# Fitting a minibinder to a putative ester cyclase

How does a small helical protein grip a site where oily and aromatic side chains lie among charges and hydrogen-bonding groups? It has to cover the greasy surface without leaving polar atoms buried and unpaired. That was the problem posed by a putative ester cyclase from Kribbella.

The target sequence, possibly one domain of the protein: MDHETAEDFYRRYMERCNAHRFDELDEFVHQDVRINDEPAGLDQYAAGLRAMVAPFVDYRWQVLELLVDGDRLAARFNDTGVLRDGRKLETQEFAVYHLDDGKIAEVRGVWVKADTSVLNQLDDA

The starting minibinder, 66 residues long: IRRLLAETEPKIRELARNYGPEEAMARALELIEEVVEENPQYPPGDLREALIVPAQEVMSQRFGGP

Structure prediction before any mutation:
């Protein structure tokens, strides 16, 4: 897959995710997708995204960087979630994907631990 | 507060092992509200935020992100 085609694929994939259309991921993700070296499947992948957004009244992923090397993609994004009381959480995420036959067959990701400033405030109590 | 996090995170990890993603998070959120109610010495919004972060981390590690 050339670089321009991979960028278009990932842009459309992230648009689908940001629309929270998690029952419509089969265009981008293999039925037998593996997550963090574990077998998962598309249904679990979609359910995982639903679980991730569940605490929030709004949640979006903003792509900050995308690197493409053949059938491999690496992305960094800023996650913004709005809680029911209006409080906003921001976190960064890194993901590396392997594509097979034009779809995500593997994803490995790390969630960068959120700022602990609220924990420091609570520890002062 | 670090004691509350240390006590709560393993329970969230157990939920992620025993349930599918959506039920695991729903049960984790119920647990978080119980902890918030049981600890009125802390502002509830701050404590809830502090506990939601490890829940997201556990679920992301177990079930992935986009």
């Amino acid at each position: 897959m050339d670089h321009e085609t991979a960028e278009d694929f990932y842009r459309r994939y992230m648009e689908r995710c940001n629309a929270h259309r998690f029952d419509e991921l089969d265009e981008f993700v293999h039925q037998d997708v593996r997550i963090n070296d574990e077998p998962a499947g598309l249904d679990q992948y979609a359910a995982g995204l639903r679980a991730m957004v569940a605490p929030f009244v709004d949640y979006r992923w903003q792509v900050l960087e995308l690197l493409v090397d053949g059938d491999r993609l690496a992305a960094r994004f800023n996650d913004t979630g709005v809680l029911r009381d209006g409080r906003k959480l921001e976190t960064q995420e890194f993901a590396v994907y392997h594509l097979d036959d034009g779809k995500i067959a593997e994803v490995r990701g790390v969630w960068v631990k959120a700022d602990t400033s609220v924990l420091n405030q609570l520890d002062d109590a | 507060i670090r004691r509350l996090l240390a006590e709560t995170e393993p329970k969230i990890r157990e939920l992620a092992r025993n349930y599918g993603p959506e039920e695991a998070m729903a049960r984790a959120l119920e647990l978080i509200e119980e902890v918030v109610e049981e600890n009125p010495q802390y502002p509830p919004g701050d404590l809830r935020e502090a506990l939601i972060v490890p829940a997201q981390e556990v679920m992301s590690q177990r079930f992935g992100g986009p």

Every structure and outcome here reflects a model's prediction of the interface, and none was measured in a lab.

At the start, the binder's first helix lay near target L119 and D123, and its second ran along the target from A47 to P55. The third reached from target R87 past W111 and led into a short tail, whose P66 sat among target M14, L49, W61 and F77. Each trial made mutations in the best design so far, which we call the parent.

## The helices and the tail

Trial 1 paired L29M with I52A, and the model found the design far less likely to bind. Methionine still rested on target P55, as leucine had. Alanine, however, gave up the isoleucine's packing against target P55 and L83 and only grazed L89. Uncovering that hydrophobic patch was a plausible cost, though the two mutations were not tested apart. The starting design remained the parent.

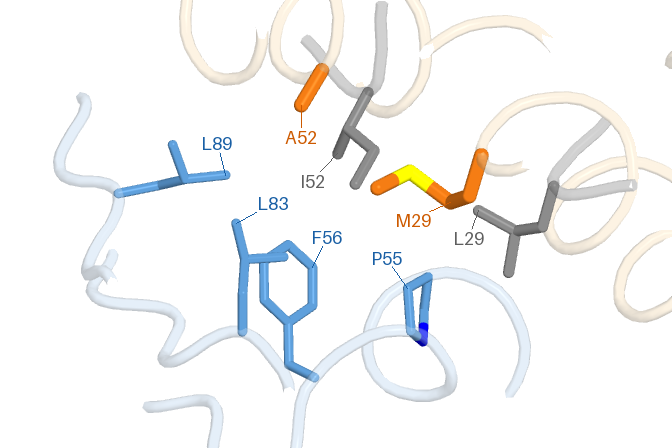
I52A and L29M beside target P55, F56, L83 and L89, with old side chains gray, new ones orange and target residues blue. These views use one predicted model apiece and draw its polar contacts as dashes; some don't hold up in repeat predictions, and the text doesn't count them.

Trial 2 made F63Y alone, which left the design more likely to bind, by the model. Near the end of the third helix, phenylalanine had leaned on target Q44. Tyrosine instead lay against target G48, L49, M52 and E93, hydrogen-bonding to W61 and E93. Its hydroxyl probably helped the ring settle where hydrophobic and polar groups met. This became the parent.

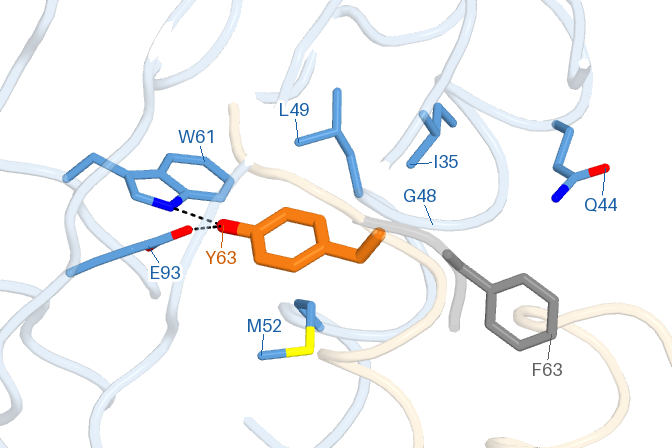
F63Y with target Q44, G48, L49, M52, W61 and E93.

In trial 3, L29F and P66A made predicted binding much less likely. Phenylalanine kept target P55 but lost A54. In the tail, alanine gained a backbone hydrogen bond to target E93 and still touched W61 and F77, but no longer reached M14. Either loss of packing might have mattered, and neither mutation was kept.

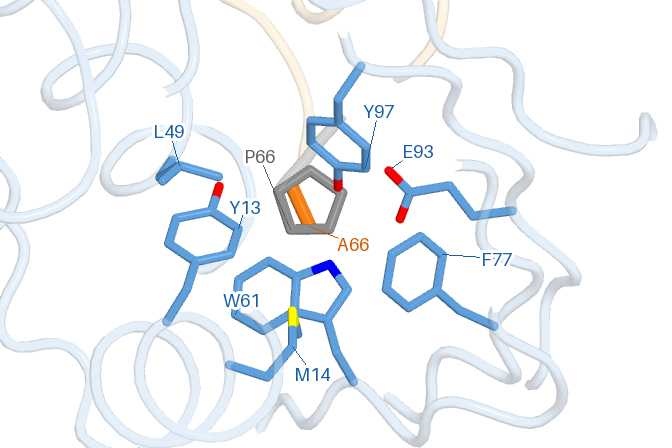
P66A among target Y13, M14, W61, F77, E93 and Y97.

Trial 4 brought in L29W and M59Y, and binding was again far less likely in the model. Tryptophan held on to target P55 and traded A54 for R84. The binder's M59 had only brushed target M52, and tyrosine there found no lasting partner. The added bulk apparently bought little useful contact, and the parent stood.

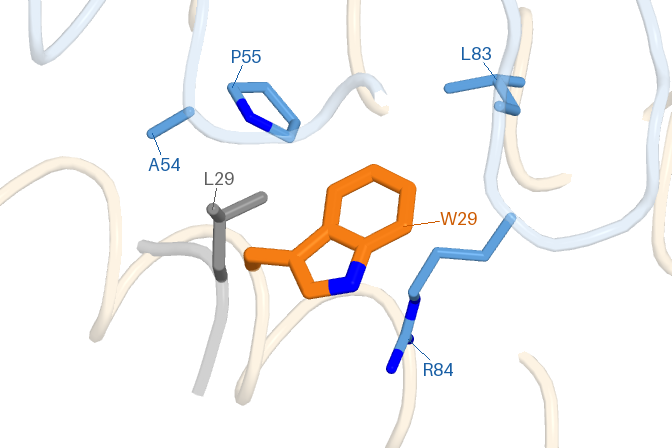
L29W beside target A54, P55, L83 and R84.

Trial 5 combined P21M, D46W and V53E, giving a design the model judged less likely to bind. Methionine shifted the second helix's contact from target A47 to A51. Tryptophan kept the packing on target V118 and L122 but could not replace the aspartate's salt bridge to R87. Glutamate left target A114 and hydrogen-bonded to S117. Losing an ion pair or putting charge in place of valine could each have hurt. All three were dropped.

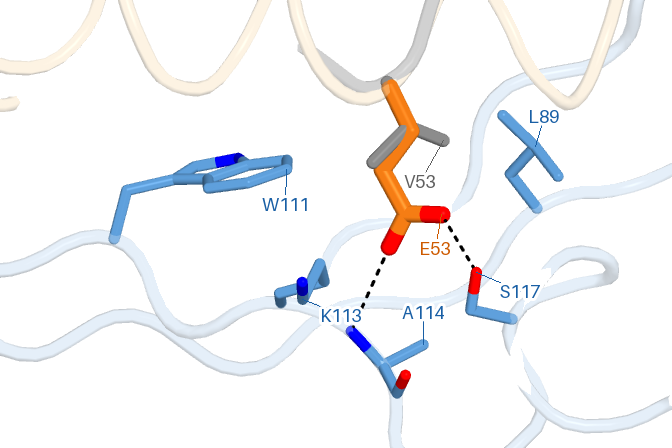
V53E with target L89, W111, K113, A114 and S117.

## The middle of the third helix and the tail pocket

With L5E and Q56V, trial 6 produced a design more likely to bind, according to the model. On the first helix, packing against target L119 gave way to a salt bridge with K113. On the third, valine lost the glutamine's contact with target M52 but kept F56 and W111, while the binder's V53 and E57 also came to rest on W111. A compact nonpolar side chain may have suited those rings, although the salt bridge could equally have helped. Both mutations were carried forward.

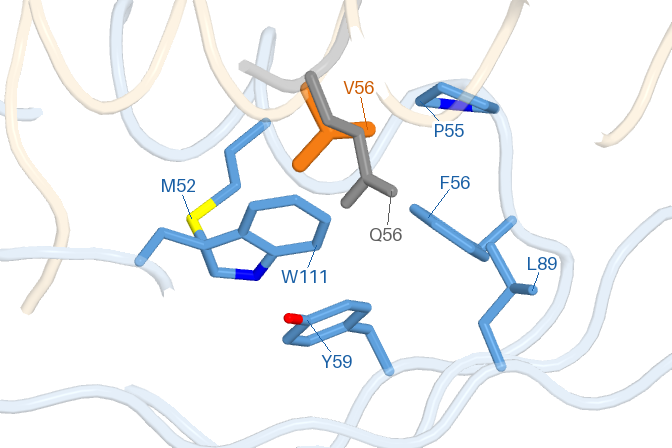
Q56V among target M52, P55, F56, Y59, L89 and W111.

Trial 7 joined the reversal E5L to P66A, and the modelled likelihood of binding fell. Leucine returned to target L119 at the expense of the K113 salt bridge. Alanine again added a backbone hydrogen bond to target E93, but lost the proline's packing on Y13, L49 and F77. With both ends of the binder changed, neither could take the blame alone. The parent stayed.

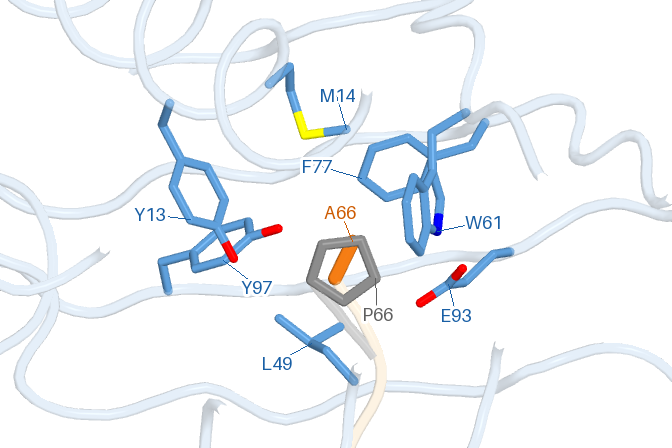
P66A with target Y13, M14, L49, W61, F77 and E93.

Trial 8 put V56M with P66A and came out about as likely to bind as the parent, by the model. The longer methionine reached target M52 and Y59 as well as F56 and W111. Alanine packed against target M14, W61 and F77, losing Y13 and L49. So proline was not indispensable, though the methionine's extra reach might have masked a cost. Neither mutation was adopted.

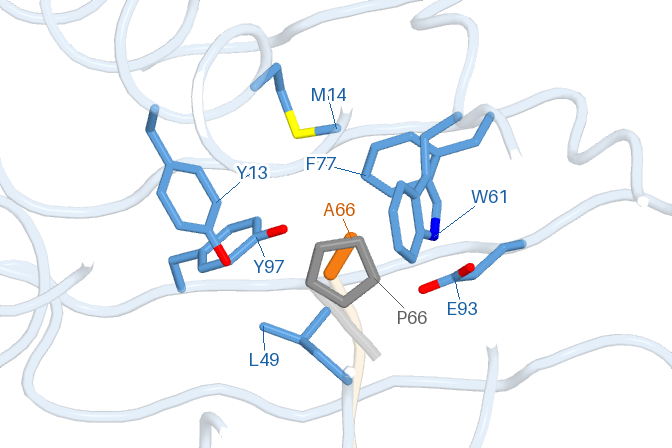
P66A surrounded by target Y13, M14, L49, W61, F77 and Y97.

Trial 9 tested E57D alone, and the predicted chance of binding hardly moved. Aspartate, one carbon shorter, lay against target W111 and K113 just as glutamate had, and the binder's E9 picked up a salt bridge to K113. The acid's length seemed to matter little, and the parent kept E57.

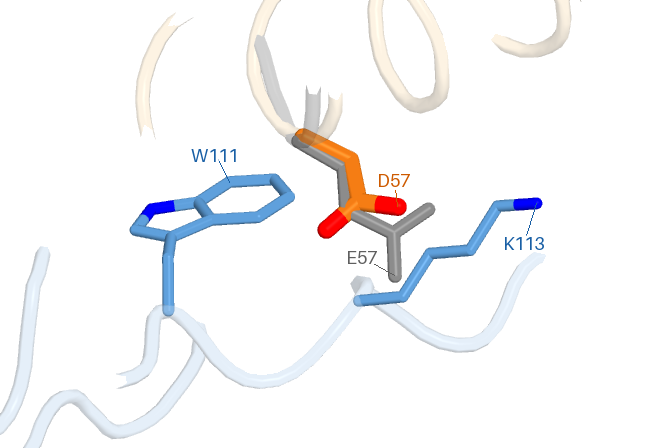
E57D beside target W111 and K113.

After E22R and P66V in trial 10, the model saw binding as far less likely. The binder's E22 had touched target A47 and formed a salt bridge with R50. Arginine made no stable contact, as might be expected of one positive charge facing another. Valine preserved much of the tail's packing, exchanging target Y13 for C17. The charge reversal was the readier explanation, but it was not isolated. Both were discarded.

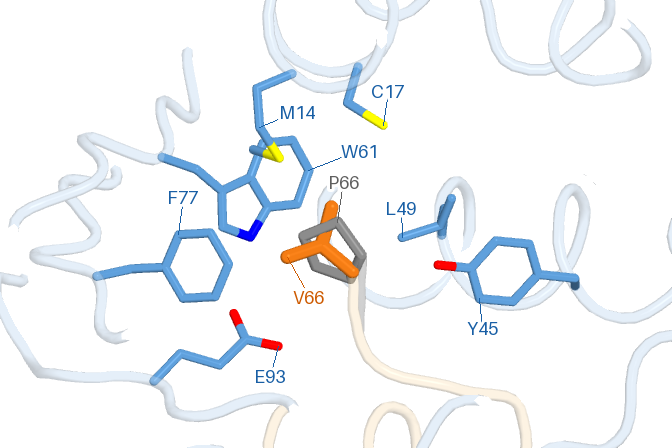
P66V among target M14, C17, Y45, L49, W61, F77 and E93.

## The target's strands and the edges of the site

Trial 11 introduced P54V, S60H and Y63F, and the design was more likely to bind in the model's view. Serine had touched only target W111. Histidine spread across target M52 and the strand residues E93, G109, V110 and W111, with a hydrogen bond to E93 and a backbone hydrogen bond to N36. Valine merely skimmed target K113, and the restored phenylalanine touched Q44 and G48 more faintly than tyrosine had.

The parent's Y63 had already lost its earlier hydrogen bonds, which may have made it dispensable. The contacts pointed toward histidine, but no variant separated its contribution. All three mutations entered the new parent.

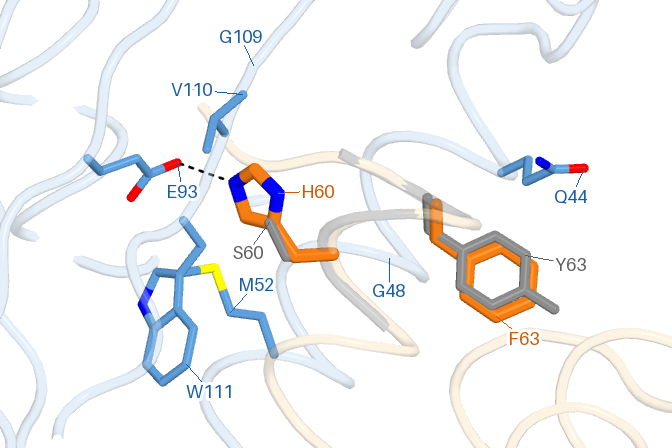
S60H and Y63F with target Q44, G48, M52, E93, G109, V110 and W111.

Trial 12 made L29V, R48E and G64D, which lowered the computed likelihood of binding. The shorter valine lost target P55, and glutamate lost the arginine's faint contact with target D85. In the tail, aspartate touched target I35 and hydrogen-bonded to the G109 backbone, but brought its negative charge close to E93. Repulsion or lost packing may have outweighed the new bond, and the parent was retained.

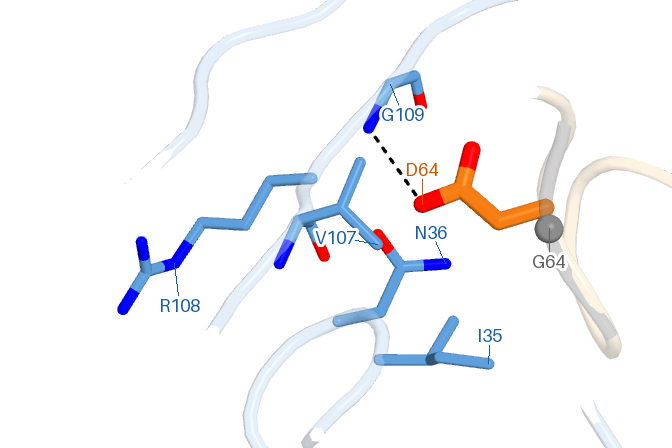
G64D beside target I35, N36, V107, R108 and G109.

D46E, I52V and E57D, in trial 13, left binding about equally likely by the model. Glutamate lost the salt bridge to target R87, valine kept P55 but not L83, and aspartate stayed on W111 and K113. These conservative changes were tolerated together, suggesting that the binder's D46 salt bridge was not essential in this parent. None was carried forward.

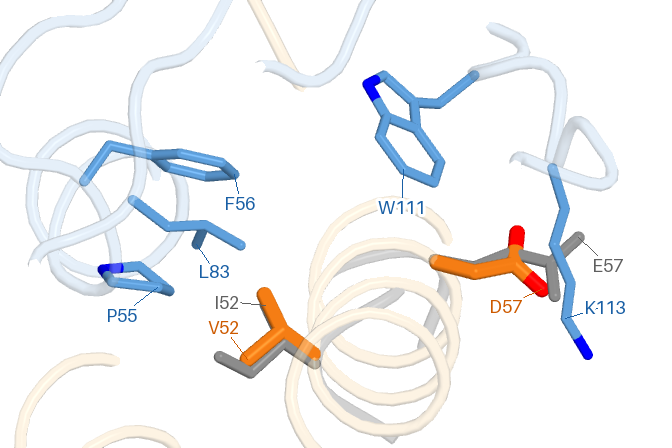
I52V and E57D with target P55, F56, L83, W111 and K113.

Trial 14 tried G45P and R62F, with no clear change in the predicted likelihood of binding. Both original residues, at opposite ends of the third helix, had made only glancing contacts. Proline gained a backbone hydrogen bond to target R87, while the binder's E49 stopped packing against that arginine. Phenylalanine lost a light touch on target Q44. Little seemed gained overall, and the parent remained.

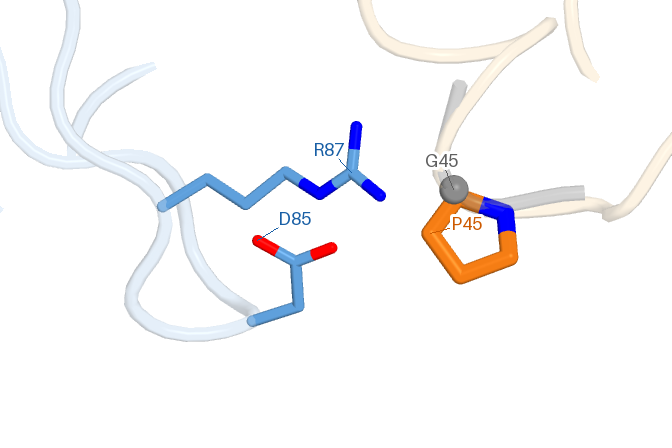
G45P near target D85 and R87.

Trial 15 combined R2L, L29F and G65I, and the result was much less likely to bind, by the model. Leucine grazed target L122, where arginine had grazed D124. Phenylalanine added target A54 to P55, and isoleucine kept the glycine's backbone hydrogen bond to Y45 while packing on I35, V107, R108 and G109. The binder's H60 lost its bond to target N36, and its P66 lost target C17, but the contacts did not readily explain so large a fall. None was kept.

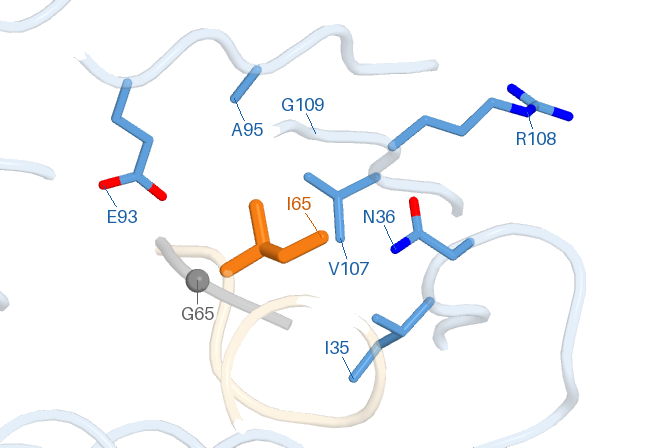
G65I among target I35, N36, E93, A95, V107, R108 and G109.

In trial 16, I1M and H60F gave a design the model found about as likely to bind as its parent. Methionine settled on target N120, replacing a faint touch on D124. Phenylalanine covered the same target residues as histidine and kept the backbone bond to N36, losing the hydrogen bond to E93. This suggested that filling the space with a ring mattered more than that polar bond. The parent was unchanged.

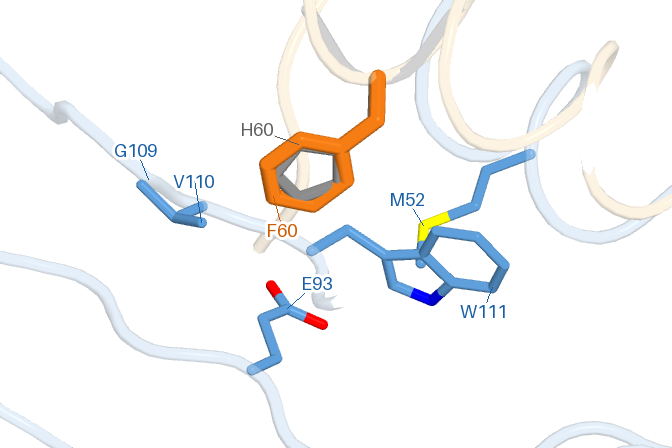
H60F against target M52, E93, G109, V110 and W111.

## The whole interface

The best design came from trial 11 and was, by the model, far more likely to bind than the start, with a confidently predicted interface. It carried L5E, P54V, Q56V and S60H, position 63 having returned to phenylalanine.

Its sequence: IRRLEAETEPKIRELARNYGPEEAMARALELIEEVVEENPQYPPGDLREALIVVAVEVMHQRFGGP

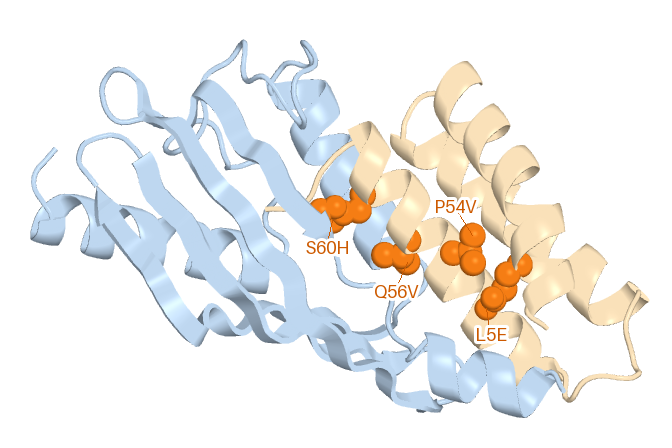
The final complex, with the target pale blue, the binder pale orange and side chains that differ from the start as orange spheres.

So what did this target want? The predictions favored a third helix presenting nonpolar side chains at binder positions 52, 53 and 56 to target P55, F56, L83, L89 and W111, followed by a ring at 60, either histidine or phenylalanine, against the strands. They favored a tail that kept G64 and G65 and placed P66 among target M14, L49 and W61. Around that core, the preferred design set leucine at 29 on target P55, an acid at 22 opposite target R50, and acids at 46 and 49 opposite target R87.

Binder position 57 accepted either acid. The case for E5 was less clear, since it ended up near target D115, a like charge, without its earlier salt bridge.

The predictions disfavored designs that replaced binder L29, cut position 52 down to alanine, put a positive charge at 22 or an acid at 53 or 64, or added bulk at 65. Each of those changes came with other mutations, so they were provisional lessons in what to avoid.